# Mutating a nanobody against a Chloroflexota protein

The target was a carboxypeptidase regulatory-like domain-containing protein from Chloroflexota.

Target sequence: MAELDLRIRTASLGGFVSDAESELPIVGAKIDIVAGPEEFELKRRIKRQGVSEWEWKHRKERIDRTQSRKDGSYYFANLPPGQYHLRCVAQKREFHYEVAEAEGVIVSPIPEDIAPMTNFVLTPVKPE

Starting nanobody, numbered sequentially along the chain: EVQLVESGGGLVQAGGSLRLSCVASGISLRRSQLAWYRQPPGNERDWVATITVGETAYADSVKGRFTVSRDNAKNTLYLQMNSLEPEDTATYYCWDNNHAIWGQGTLVTVSS

The predicted pose of the binder on its target:
Amino acid sequence: MAELDLRIRTASLGGFVSDAESELPIVGAKIDIVAGPEEFELKRRIKRQGVSEWEWKHRKERIDRTQSRKDGSYYFANLPPGQYHLRCVAQKREFHYEVAEAEGVIVSPIPEDIAPMTNFVLTPVKPE
Amino acid sequence: EVQLVESGGGLVQAGGSLRLSCVASGISLRRSQLAWYRQPPGNERDWVATITVGETAYADSVKGRFTVSRDNAKNTLYLQMNSLEPEDTATYYCWDNNHAIWGQGTLVTVSS
């Protein structure tokens, strides 16, 4: 509890992912940074140099991707301040969730601000 | 029970102004990261503006003309729209990042 609270409160960007119907946390949801400020885009371009598309897609440690934990929480650390566009996807064995996006997400340059969370509440899409 | 309700939309001539409101019930907007989006007719929903506790950000197309603000005592998010142009015609939605909910939208039509 205390460790999780500290990580969320000190992260550049974070929140929770939950199921819209059950309200339970979603484990292993993928949160991608689709776009960020120029400094972030430069960092991503550098990390991508000499990496095939297959290797990049399957790389476990990326500055632009994280996964939700057992309690549904996720975070990104060490992000440059600016505006971000996030995309959240999750899939289970028998169904998937509608893709959710959050645009205009602000990472503040002021470390003393209480960072608001960006939460995702995903709608399940179940087979007929 | 939990909802966001936009109001203040309408028909306005180019160059005019409107102020949109988004009132929350069942939740508190205090300390939330809040945003306005808009959906032009036949197009996708576009981000307009975001407000946090201490900062604001705007899409390039509205910067200098629109101002986002909040009144925590009234649990209300505002969008002041000045120097309106026909391309600002859209349904405007409020969004609460913390609670992951949308309003139902309010239509703004800007005539030339």

All structures and binding changes described here were computed, not measured in the lab.

1. When E55R was applied in CDR2, predicted binding weakened. The mutation reversed a charge, but neither version could be placed reliably on the target, so no contact explained the loss. The starting design remained the running best.

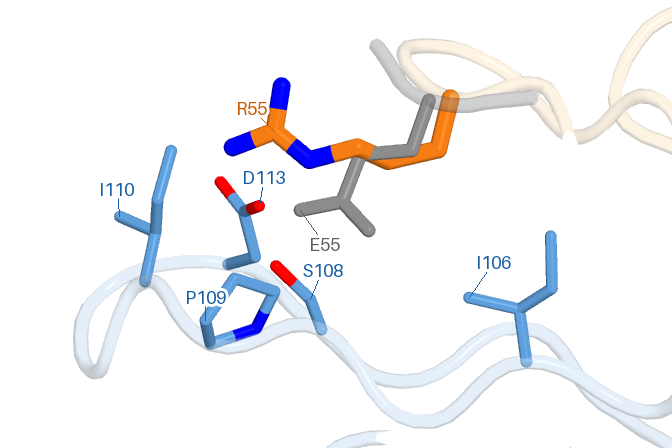
E55R, with the old side chain in gray, the new one in orange, and target residues including I106, S108 and P109 in blue. Dashes in these pictures mark polar contacts in a single prediction; the text goes by what most predictions agree on, which may be fewer bonds.

2. Once N97D was introduced in CDR3, the nanobody was predicted to bind more loosely. An amide had become an acid of similar shape, but the binding position was still too uncertain to suggest a cause. The mutation was dropped.

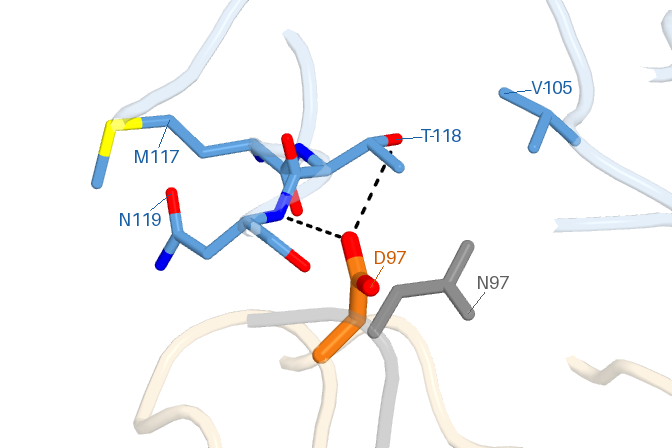
N97D with target residues M117, T118 and N119.

3. Variant S32F+A100G behaved as a poorer binder in the prediction and was set aside. It added an aromatic ring to CDR1 and removed a methyl group from CDR3. With no dependable complex, neither mutation could be singled out.

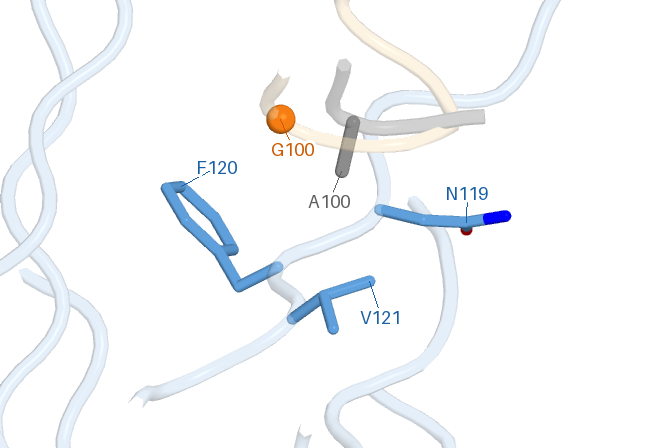
A100G with target residues N119, F120 and V121.

4. Bearing T52L in CDR2, the nanobody was predicted to bind more strongly. It now took up a defined position, with L52 resting against target I106 and P116. Leucine probably suited these nonpolar side chains better than the shorter, more polar threonine. This variant became the running best.

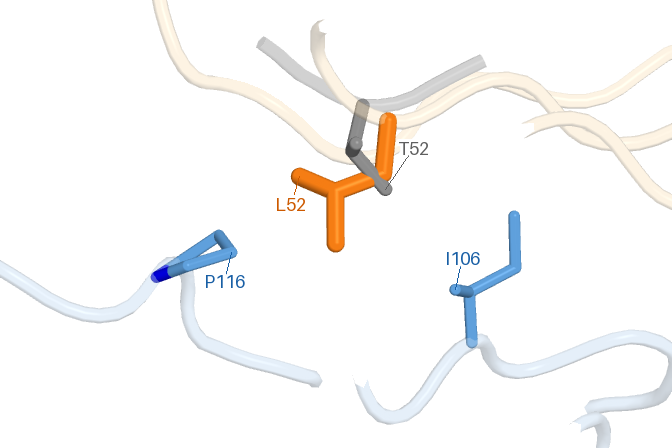
T52L with target residues I106 and P116.

5. In the calculations, L34V+V53N appeared to boost binding, and both mutations were kept. In CDR2, V53 had only grazed target E112, whereas N53 formed a hydrogen bond to it, a natural pairing of amide and carboxylate. CDR1 position 34 made no consistent target contact before or after. The new bond was a plausible cause, though the mutations were not tested separately.

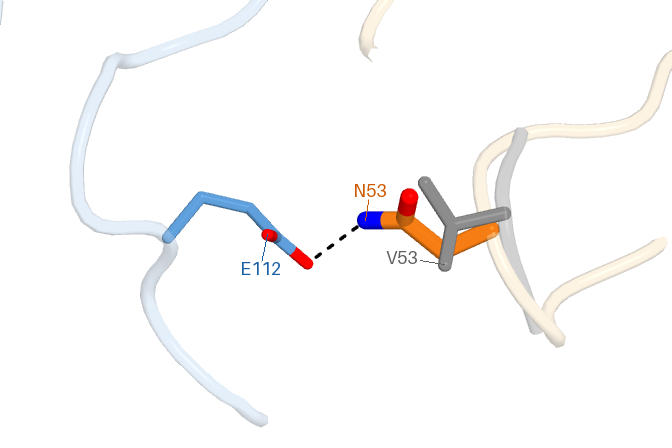
V53N with target residue E112.

6. When L52W was applied, predicted binding stayed about the same. Tryptophan kept leucine's contacts with target I106 and P116 and also reached E112. The site evidently had room for a large ring but gained little from it, so L52 stayed.

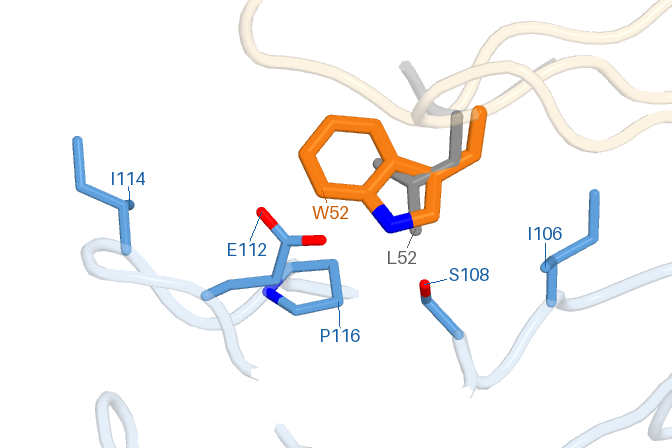
L52W with target residues I106, E112 and P116.

7. Once E55G was introduced, the nanobody was predicted to bind far more loosely. E55 had lain against target I106 and P109, and without it the nanobody had no reliable placement. Losing that packing, perhaps along with greater flexibility in CDR2, could explain the drop. Glutamate was retained.

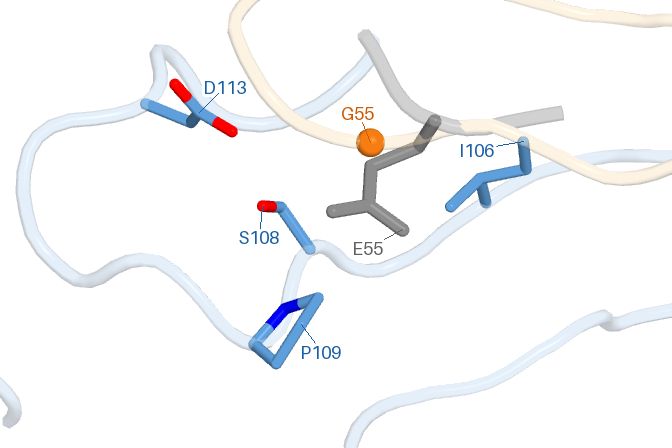
E55G with target residues I106, S108 and P109.

8. Variant L52R+N98F was modelled as a severely compromised binder, with no settled position, and was rejected. L52 had touched target I106 and P116, while N98 in CDR3 had packed against target M117 and made a backbone hydrogen bond to N119. A charge beside the nonpolar patch, a bulky ring in CDR3, or both may have been responsible.

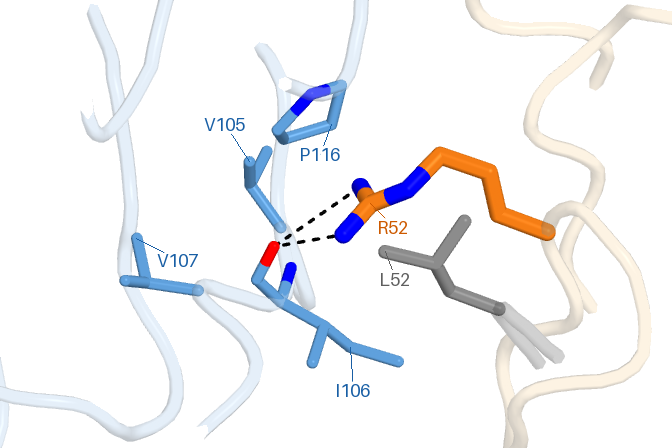
L52R with target residues V105, I106 and P116.

9. Bearing A100P in CDR3, the nanobody was expected to bind more strongly. Alanine had contacted target V121, and proline contacted both V121 and N119. The binder's N98 also gained a hydrogen bond to target N119. Proline's ring may have supplied extra packing while holding the loop in a useful shape. A100P joined the running best.

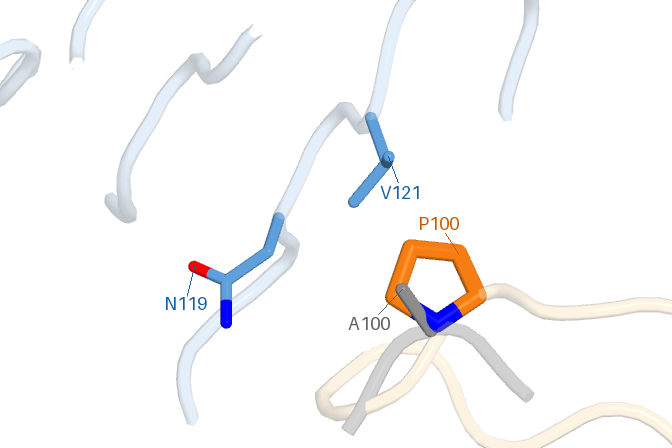
A100P with target residues N119 and V121.

10. As computed, Q33T+A57R appeared to compromise binding severely. Q33 in CDR1 had packed against target V105, I106 and P116 and hydrogen-bonded to the I106 backbone. A57 in CDR2 had sat against target Q83 and I106. The variant could not be placed with confidence, perhaps because branched threonine fitted poorly or arginine crowded alanine's site. Neither mutation was kept.

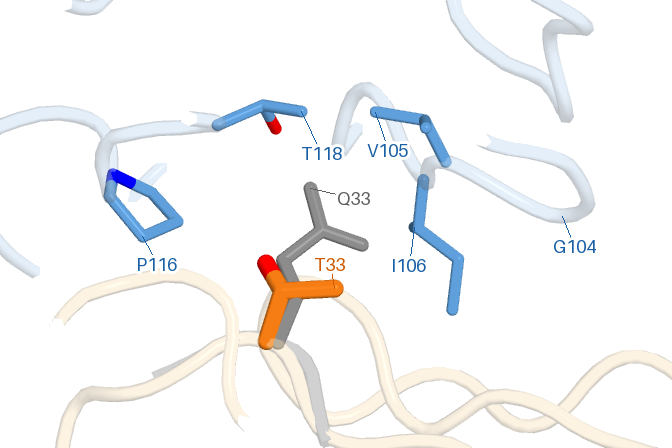
Q33T, with the variant laid onto the earlier design's pose, alongside target V105, I106 and P116.

11. When L52A was applied, predicted binding weakened. Alanine still touched target I106 but no longer reached P116, and a new contact between the binder's E55 and target P109 did not make up the difference. A lone methyl group probably covered too little of the patch, and leucine was retained.

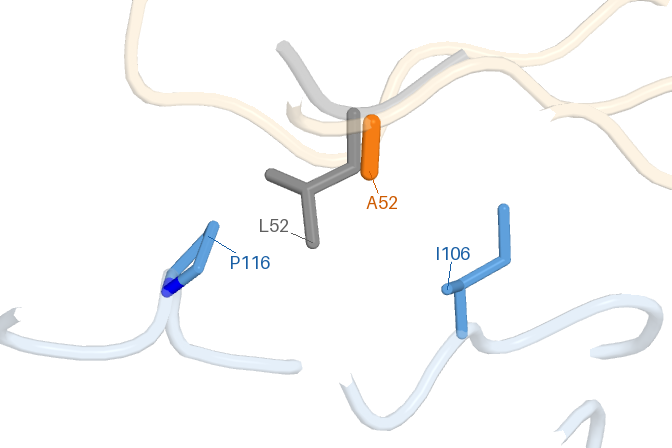
L52A with target residues I106 and P116.

12. Once L52Y was in place, the nanobody was predicted to bind much as before. Tyrosine preserved the contacts with target I106 and P116 and added packing and a hydrogen bond to E112. An exposed hydrogen bond often just replaces one with water, which might explain the lack of gain. The running best was unchanged.

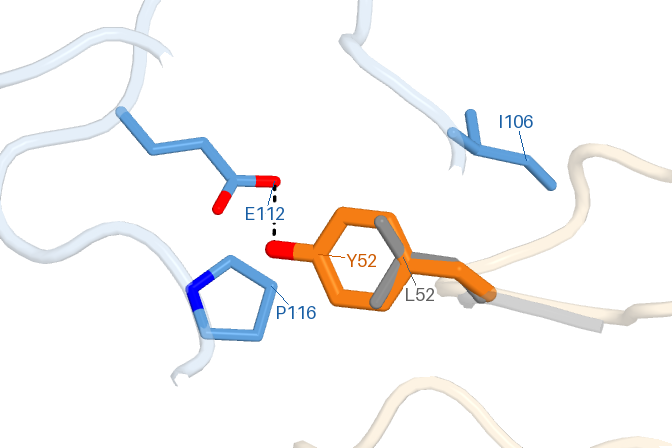
L52Y with target residues I106, E112 and P116.

13. Variant S32Y behaved as a weaker binder in the prediction and was discarded. Neither serine nor tyrosine at this CDR1 position touched the target consistently, so the contacts did not explain the result.

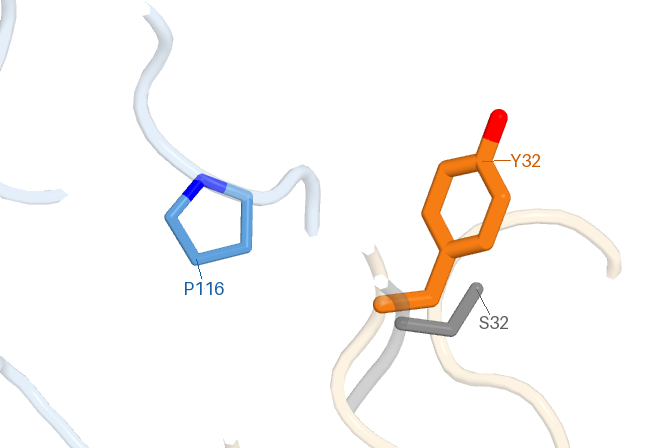
S32Y with target residue P116.

14. Bearing Q33N+L52N, the nanobody bound with roughly unchanged predicted strength. N33 kept the contact with target V105 and the hydrogen bond to the I106 backbone, but gave up packing against I106 and P116. N52 lost target P116, still touched I106 and added its own bond to that residue's backbone. Elsewhere, the binder's E55 gained contact with target P109, and framework Y37 lost its bond to the backbone of target E103. These gains and losses may have balanced, and the pair was not carried forward.

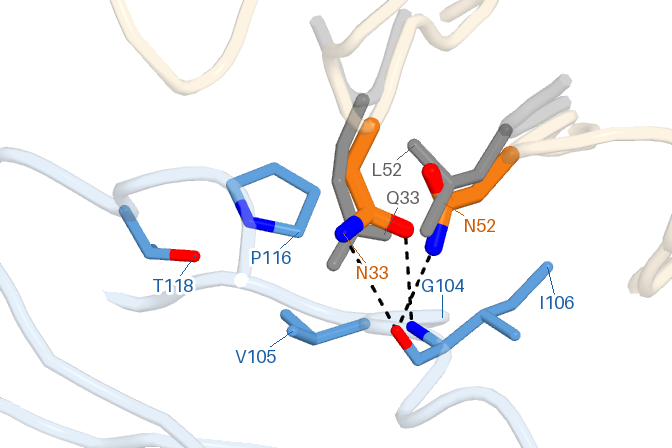
Q33N+L52N with target residues V105, I106 and P116.

15. In the calculations, Q33R appeared to damage binding badly, leaving no well-defined complex. Glutamine had fitted against target V105, I106 and P116 while bonding to the I106 backbone. The longer, charged arginine probably could not fit where an amide had, so Q33 stayed.

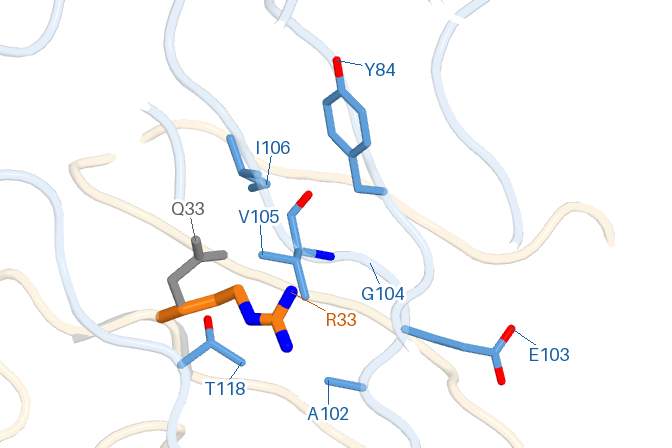
Q33R, with the variant laid onto the earlier design's pose, alongside target G104, V105 and I106.

16. When L52F+E55K was applied, predicted binding weakened, and the pair was dropped. F52 kept leucine's contacts with target I106 and P116. K55 still touched target I106 but lost glutamate's packing and hydrogen bond with S108. The binder's Q33 also lost target V105, and its N98 traded a hydrogen bond to target N119 for one to the M117 backbone. Because other aromatic residues had been tolerated at position 52, E55K was the likelier cause, though it was not tested alone.

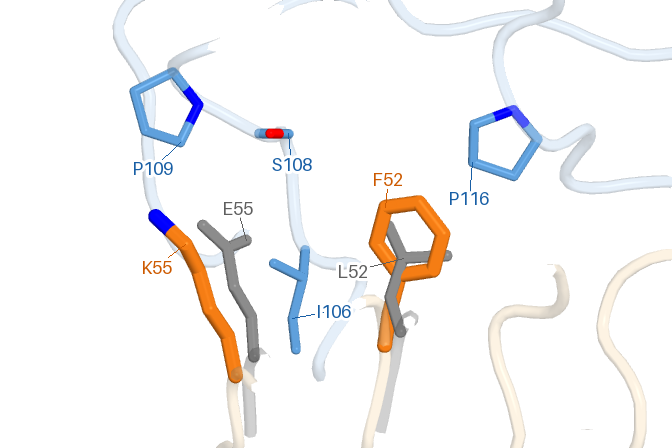
L52F+E55K with target residues I106, S108, P109 and P116.

17. Once N97G was introduced, the nanobody was predicted to bind more tightly. Glycine gave up asparagine's packing and hydrogen bond with target T118 but kept the backbone-to-backbone bond with N119. The binder's N98 also lost a hydrogen bond to target N119. In exchange, the binder's W95 settled against target A102 and T118, and its I101 against target V121. Removing the side chain may have let these nonpolar CDR3 neighbours approach more closely. N97G joined the running best.

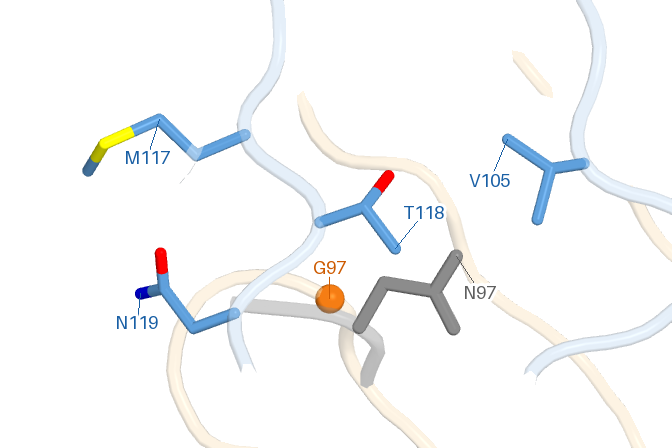
N97G with target residues M117, T118 and N119.

18. Bearing T50M in CDR2, the nanobody was predicted to bind far less strongly and lost its defined position. T50 had packed against target G104 and I106 and hydrogen-bonded to the G104 backbone. Methionine lacked the hydroxyl and was probably too long for such a close fit. The mutation was rejected.

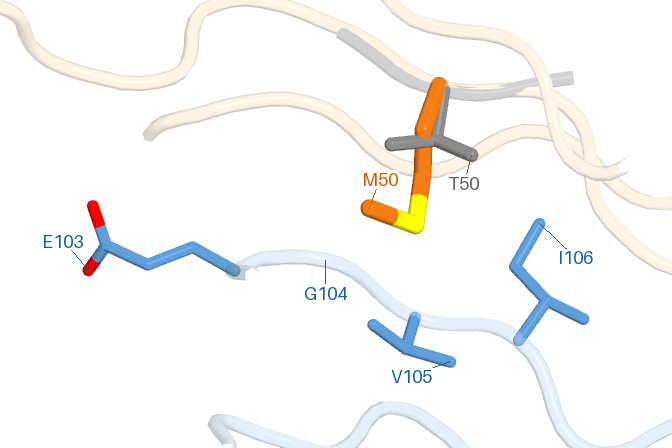
T50M, with the variant laid onto the earlier design's pose, alongside target G104, V105 and I106.

The best design overall was L34V+T52L+V53N+N97G+A100P. It had a confidently modelled interface and was predicted to bind far better than the starting nanobody.

Final sequence: EVQLVESGGGLVQAGGSLRLSCVASGISLRRSQVAWYRQPPGNERDWVATILNGETAYADSVKGRFTVSRDNAKNTLYLQMNSLEPEDTATYYCWDGNHPIWGQGTLVTVSS

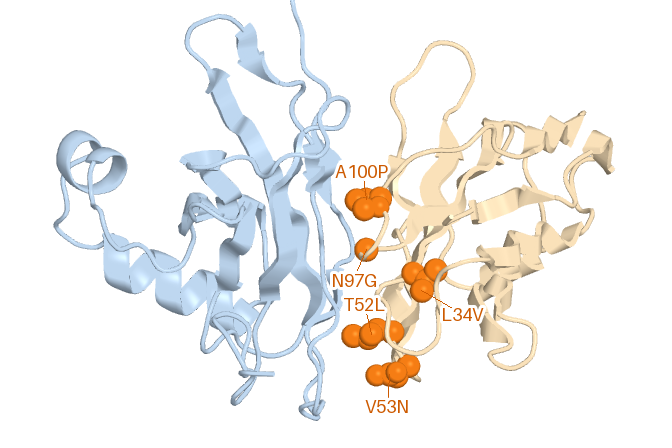
The whole final complex, with the target in pale blue, the binder in pale orange, and side chains that differ from the start as orange spheres.

The predictions favored a binder that surrounded target I106 and hydrogen-bonded to the nearby backbone. That meant an amide at binder position 33 and threonine at 50, with a small alanine retained at 57. The framework contributed too, with Y37 bonding to the backbone of target E103 and W47 lying against target E103 and G104.

At binder position 52, leucine was enough to cover target I106 and P116. Tryptophan and tyrosine offered no advantage, and asparagine was tolerated alongside Q33N. Polar side chains met the adjoining target loop, with the binder's N53 bonding to target E112 and its E55 to target S108.

In CDR3, the predictions favored glycine at 97 and proline at 100. In that arrangement, G97 and N98 made backbone hydrogen bonds to target N119, while the binder's W95, N98, P100 and I101 together covered target A102, M117, T118, N119 and V121.

The single mutations to avoid, on these predictions, were Q33R, T50M and E55G above all, followed by L52A and S32Y. E55R and N97D were also unfavorable, though tested only before a defined complex emerged. L52R+N98F, Q33T+A57R, L52F+E55K and S32F+A100G were disfavored as pairs, with each mutation's share unresolved.